Q: An arginine, with its long, positively charged side chain, stands out on one helix of the target, restriction endonuclease subunit S from Roseofilum. The sequence may be a single domain of that protein, and the binder is a nanobody of 115 residues.

Target: MTIPSELNVLINRLNAELDRIEAQGTEGLRLLRPIMSSFPDNTILIQQFAYLNTILFFVQSSRKQIKDNVALIADTTVSEERIQECGETVSNLLGKVIEVKLKVETIVNHWRR

Starting binder: EVQLVESGGGLVQAGESLRLSCAASGSIFRIISMGWYRQPPGKQREGVAAITINNKTEYAESVKGRFAISKANAKNTVYLQMNSLRPEDTAVYYCKVETVRGGYWGQGTQVTVSS

Computed backbone of the complex, before any changes:
Amino acid sequence: MTIPSELNVLINRLNAELDRIEAQGTEGLRLLRPIMSSFPDNTILIQQFAYLNTILFFVQSSRKQIKDNVALIADTTVSEERIQECGETVSNLLGKVIEVKLKVETIVNHWRR
Amino acid sequence: EVQLVESGGGLVQAGESLRLSCAASGSIFRIISMGWYRQPPGKQREGVAAITINNKTEYAESVKGRFAISKANAKNTVYLQMNSLRPEDTAVYYCKVETVRGGYWGQGTQVTVSS
């Protein structure tokens, strides 16, 4: 049994957004490190650096969740209910990923200038 | 110079528990976060758990509900309580300490979980 094409589109979009968040988060950590070293008492810088690290854990966890769900529905005996559950999980995750993306973009764009 | 001393690794059977410790010493300056990473055999290093100076915690999805990270600020020490261990948890576990001046890694401690 093949994965429904609409679900594949969601999975591909979700993976693309996670790649973008990872790239932006990694860039943000690189940008903030020297600034934070110059201003070690600035709690805002420390909090933003810690947040970006947290987001990279979120990306890692989200990729694992996607991979595990795809593996479960790739079996030839999977039920329609399992496919629906995967779709709901992926859709809910995409909503959270977009929210995270906007927050990461705000932080990174602020320090890029 | 910062030194990280890891302990608590070993060989256990599936379903058992281990507690890892990592003590940071030396010229420590403004710790931002502390955490644990692991490298399974033949795989890339992956994050396991982290705790920030504000006590916010994050976990890899594969360990949520089974692992618990904590710290003792007075000792600059981070702990990882690992319960309900599985063979998939077999890896070298690395402590990482992030400070405002840089990130530091421990040498790693082996955790092996047999079925």

How do the two fit together?

A: The starting nanobody has no dependable placement on the target. All structures and outcomes here are computed, and no experiment supports them. Each candidate is compared with the template, the best design so far, and numbering runs sequentially along each chain rather than by an antibody scheme.

Q: What happens with R30Y in CDR1 and E98W in CDR3?

A: Neither old residue has an identifiable partner on the target. The candidate scores below the template. Two charges give way to aromatic rings, which can bury plenty of surface, but no trustworthy pose emerges.

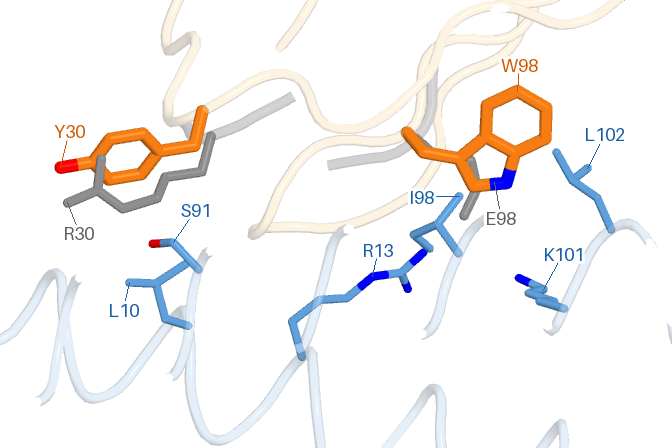
R30Y and E98W near target L10, R13, I98 and K101, with old side chains in gray, new ones in orange and target residues in blue. Dashes in these pictures mark polar contacts in a single prediction; some don't hold up in repeat predictions, and the text doesn't count them.

Q: How about V100P and G103Y, both in CDR3?

A: The contacts of V100 and G103 are unknown. Computed binding goes down, and the placement stays uncertain. Adding proline and removing glycine both restrict a backbone, so the loop may lose shapes it needs.

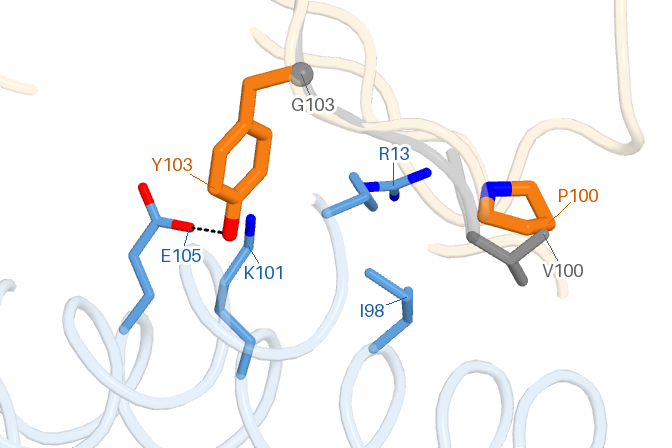
V100P and G103Y with target R13, I98, K101 and E105.

Q: Suppose R30K is paired with G103S?

A: Neither R30 nor G103 can be assigned a contact. The calculation disfavors the pair. Lysine keeps the positive charge and serine adds only a small polar group, but with the pose unresolved, the drop has no visible cause.

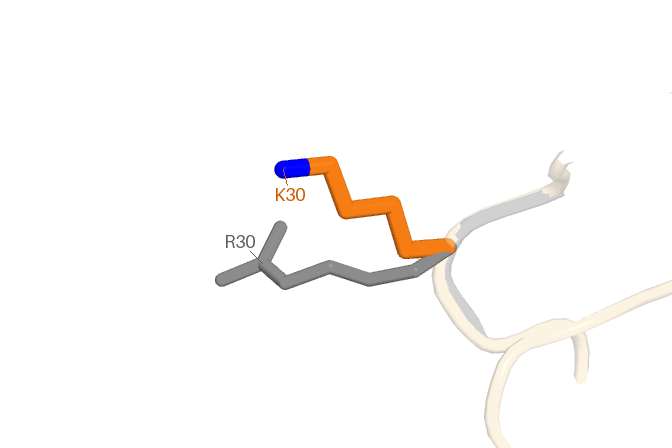
R30K, with no target residue near enough to draw.

Q: What do R30I and V100R do?

A: They replace residues with no established partners and are expected to reduce affinity. In effect, a positive charge moves from CDR1 to CDR3, and the nanobody still finds no definite site.

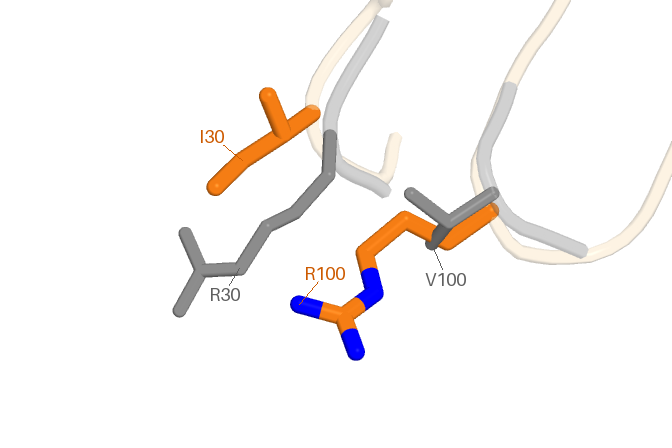
R30I and V100R, with no target residue within drawing range.

Q: And replacing two arginines, with R30G and R101V?

A: What either arginine touches is unclear. This candidate falls below the template. It sheds two positive charges and may loosen CDR1, but offers no credible interface in which to judge either effect.

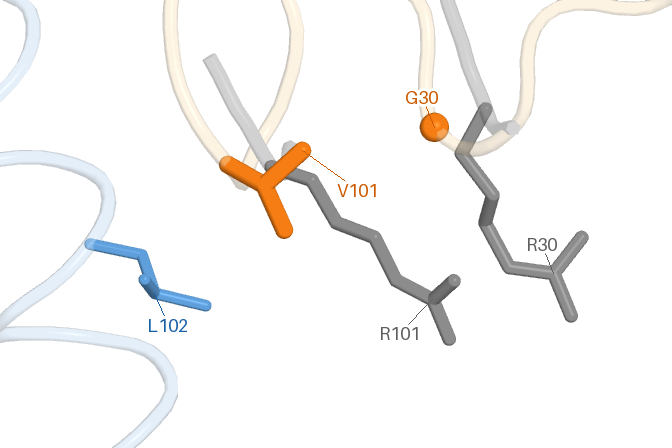
R30G and R101V with target L102.

Q: What about V100Y together with R101V?

A: These CDR3 neighbors have no known contacts, and predicted binding goes down when they change. The loop becomes more hydrophobic without gaining a clear place on the target.

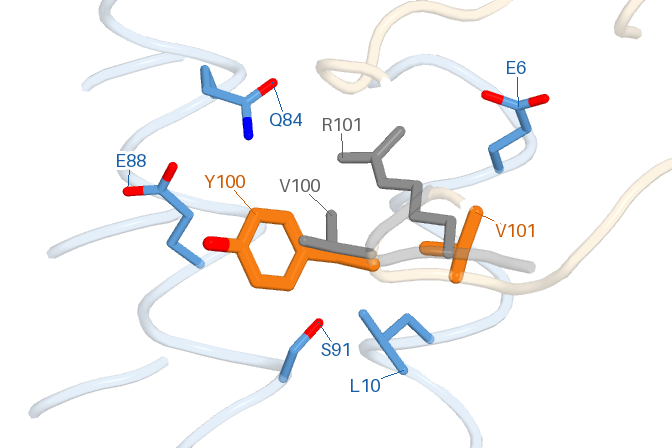
V100Y and R101V with target E6, L10, Q84, E88 and S91.

Q: How does R30I fare alongside G103A?

A: Neither original residue has a defined partner. The pair is disfavored by the calculation. Both replacements are nonpolar, and the position of the binder remains too doubtful to explain the result.

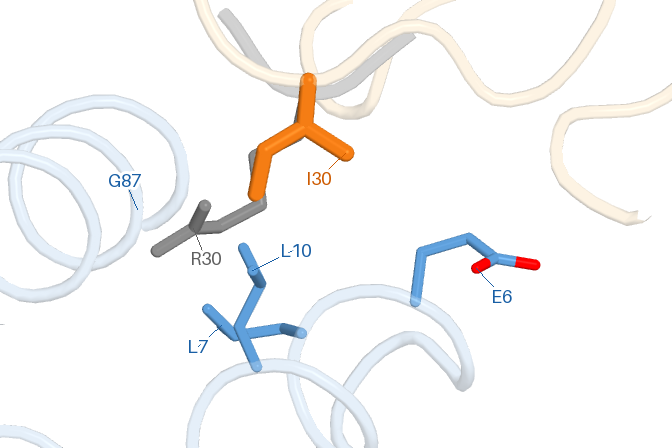
R30I with target E6, L7, L10 and G87.

Q: What if two threonines become valines, T52V in CDR2 and T99V in CDR3?

A: No contact can be attributed to either threonine. The candidate scores below the template and has no settled pose. Valine keeps roughly the same shape but lacks the hydroxyl, so lost hydrogen bonding is one possible cause.

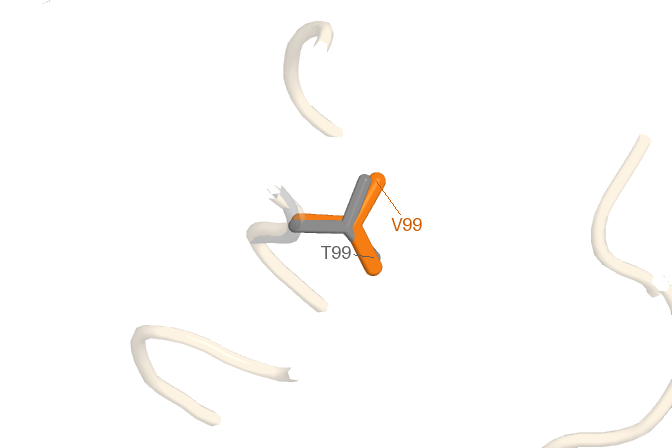
T99V, with no target residue close enough to show.

Q: What comes of R30H with N54S in CDR2?

A: R30 and N54 have no reliable contacts. The edits are expected to reduce affinity. Both shorten a side chain while keeping it polar, and neither comes with an interaction that can be trusted.

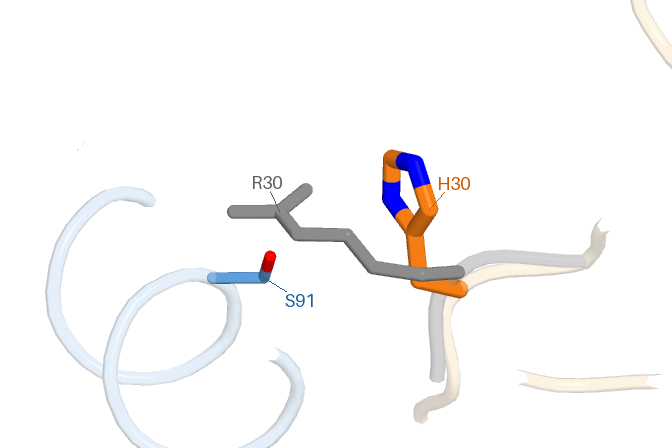
R30H with target S91.

Q: How about the aromatic pair T52F and E98W?

A: The partners of T52 and E98 are undetermined. Computed binding drops, and the pose is still uncertain. Large rings generally need a matching hollow, and nothing shows these finding one.

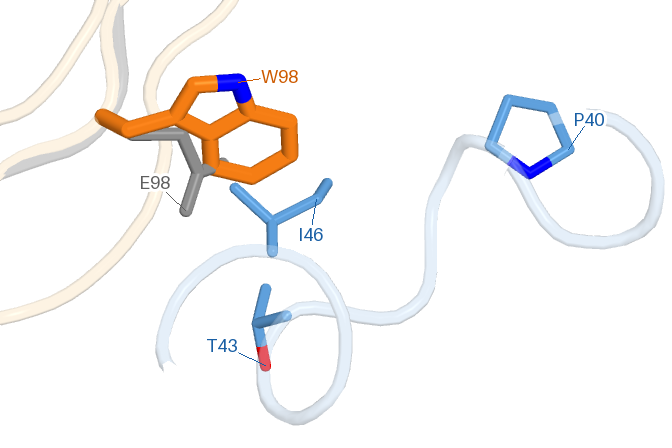
E98W with target P40, T43 and I46.

Q: And R30H combined with R101G?

A: Again, neither arginine has a known partner. The calculation prefers the template. With less positive charge and a more flexible CDR3, the nanobody remains unplaced, so the reason is open.

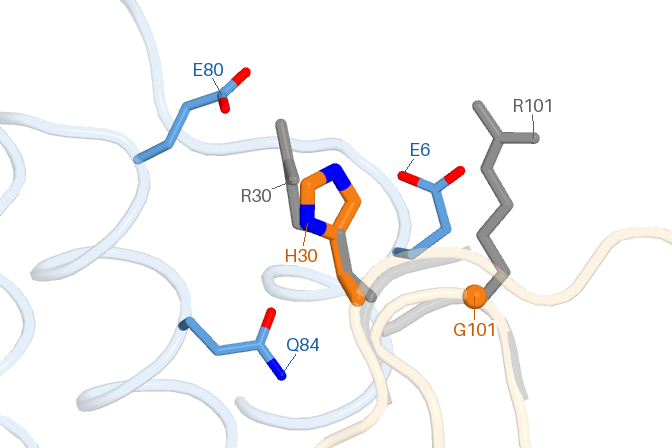
R30H and R101G with target E6, E80 and Q84.

Q: What happens when R30K is joined by E58Q in CDR2?

A: Neither R30 nor E58 has an assignable contact. This candidate scores above the template and takes its place, so both edits carry forward. There is now a credible pose, with binder K30 lying against target I46 and binder Q58 against target T54 and F57.

Glutamine keeps the reach of glutamate without the charge, which plausibly makes it easier to bury beside an aromatic ring, while the hydrocarbon stem of lysine can suit an isoleucine. R30K was also in a disfavored pair, with G103S, but neither edit appears alone, so the gain belongs to the combination.

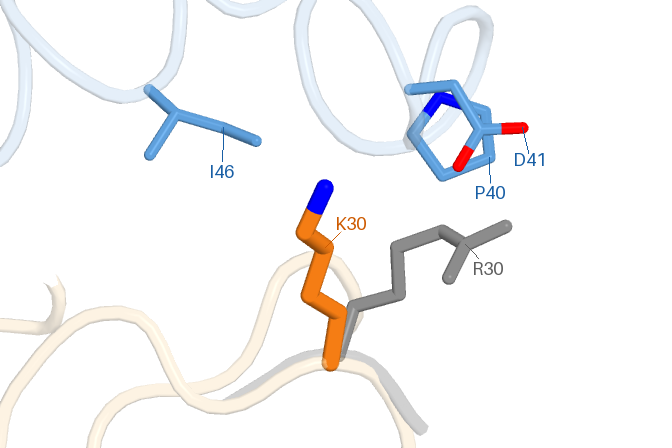
R30K with target P40, D41 and I46.

Q: On that template, what do I28T in CDR1 and T99N in CDR3 do?

A: Binder I28 has no consistent contact, while binder T99 makes a backbone hydrogen bond to target R33. Computed binding goes up sharply, and this becomes the template, keeping both edits.

T28 also makes no lasting contact, and N99 only grazes target F49. Elsewhere, binder Q58 gains a hydrogen bond to the backbone of target T54. Binder K30 loses its contact with target I46, binder I32 with target M36, and binder Y37 with target F57. The edited residues' own contacts do not explain so large a gain. The loops may settle differently and shift the fit, but neither edit can be singled out.

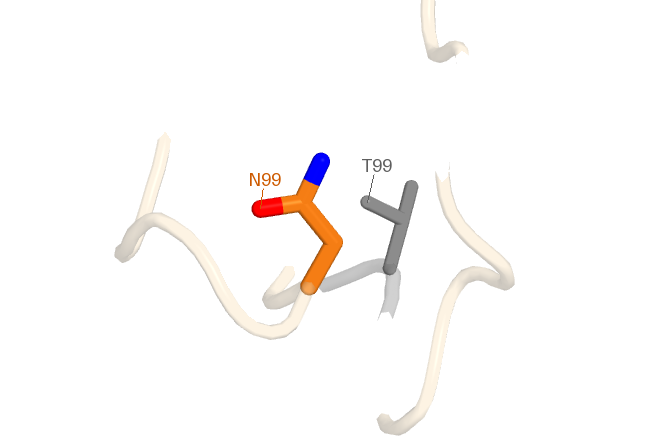
T99N, with no target residue near enough to include.

Q: What about I32W in CDR1 with A50V in CDR2?

A: Binder I32 nestles among target I46, F49 and A50, and the binder's own A50 rests against target F57. The candidate scores far below the template.

The nanobody adopts a different pose. W32 meets target E6, L7, L10, Q84 and G87 and makes a backbone hydrogen bond to target S91, while V50 just brushes target R13. Both edits add bulk at close hydrophobic contacts, so one or both probably no longer fit the earlier site. The new contacts do not appear to compensate.

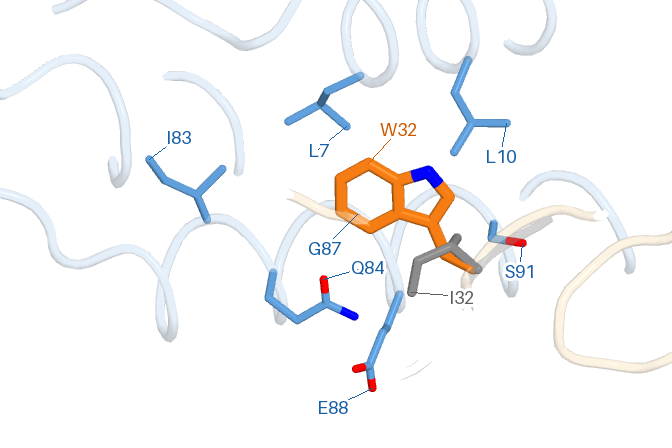
I32W with target L7, L10, Q84, G87 and S91.

Q: And I32S with N54D?

A: Binder I32 has that same hydrophobic cluster, and binder N54 lightly touches target A50. The pair is strongly disfavored by the calculation, and no reliable pose survives.

Serine is probably too small and polar to cover the patch, and aspartate could bring an unpartnered charge near it. Taken with the tryptophan candidate, this suggests that position 32 suits a medium-sized hydrophobic side chain, although each replacement comes with another edit.

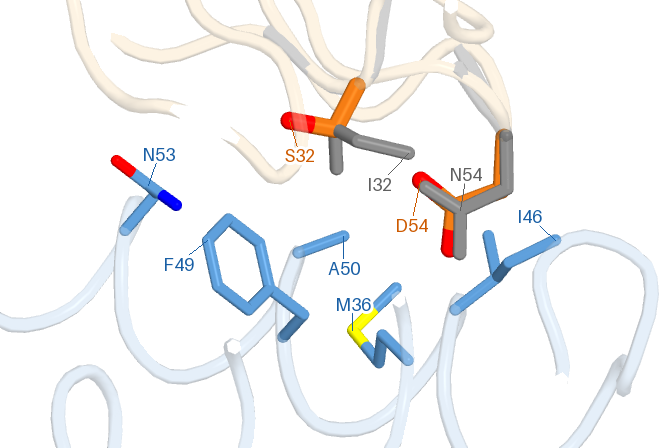
I32S and N54D laid onto the template's pose, with target M36, I46, F49, A50 and N53.

Q: What is the effect of S33I in CDR1 and I53V in CDR2?

A: Binder S33 sits against target N53, and binder I53 against target I46. These edits are expected to reduce affinity greatly.

I33 touches target A50 as well as N53, but the shorter V53 hardly reaches target I46. Two polar links also disappear: the salt bridge from binder K30 to target D41, and the backbone hydrogen bond from binder G47 to target Q60. Extra bulk at one position and less at the other may tilt the nanobody, disturbing contacts well away from the edits.

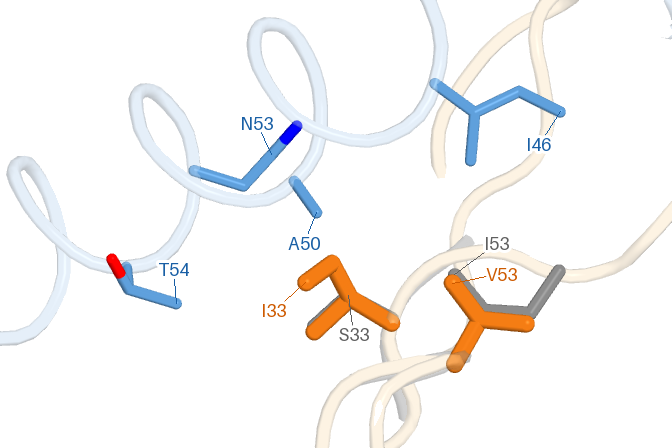
S33I and I53V with target I46, A50, N53 and T54.

Q: How do E98P and N99Q in CDR3 fare?

A: Binder E98 forms a salt bridge with target R33 and lies against target F49 and N53, while binder N99 skims target F49. Computed binding goes down steeply, and the placement becomes uncertain.

Proline cannot pair with the arginine's charge and may bend the loop, which makes it the likelier cause. The longer glutamine at position 99 could contribute too.

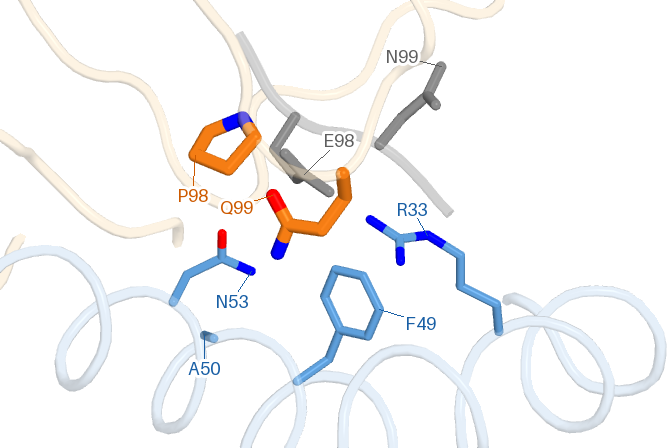
E98P and N99Q laid onto the template's pose, with target R33, F49, A50 and N53.

Q: Which design is best overall?

A: The one carrying I28T, R30K, E58Q and T99N. It scores far above the start, and its interface is predicted with confidence.

Final binder: EVQLVESGGGLVQAGESLRLSCAASGSTFKIISMGWYRQPPGKQREGVAAITINNKTQYAESVKGRFAISKANAKNTVYLQMNSLRPEDTAVYYCKVENVRGGYWGQGTQVTVSS

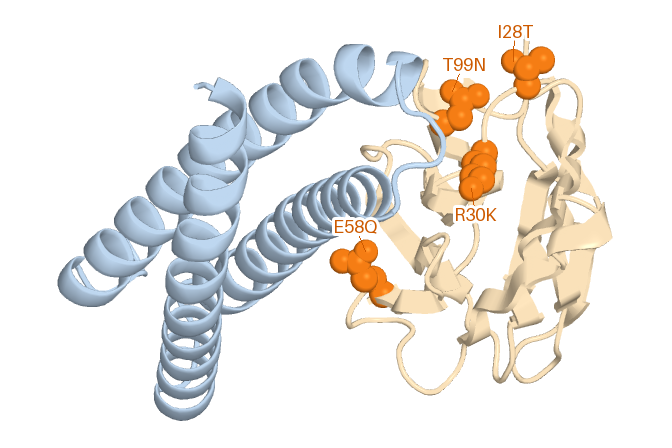
The whole final complex, with the target in pale blue, the binder in pale orange and side chains that differ from the start as orange spheres.

Q: So what does this target want from a binder?

A: The predictions favor a close fit over a mostly helical, hydrophobic patch, with charge pairs around it. At the center, binder I32 covers target I46, F49 and A50, and binder I53 adds to the contact with target I46, so medium-sized aliphatic side chains suit both. Small residues fit nearby: binder S33 against target N53, binder T52 against target A50, and binder A50 against target F57. Binder F29 and V100 supply hydrophobic contacts to target P40 and M36, respectively.

For the polar contacts, the predictions favor an acid at binder position 98 for target R33, which also hydrogen-bonds to the backbone of binder V100. Lysine at binder position 30 pairs with target D41, and neutral glutamine at binder position 58 lies against target F57 while bonding to the backbone of target T54. The framework takes part too, with binder E46 bridging to target K64 and binder G47 making a backbone hydrogen bond to target Q60. Binder T28 and N99 are favored together, though their role seems indirect.

The calculations argue against extra bulk at binder positions 32, 33 and 50, smaller side chains at 32 and 53, and giving up the acid at 98. Each warning rests on paired edits, so it is firmer for the combinations tried than for any single position.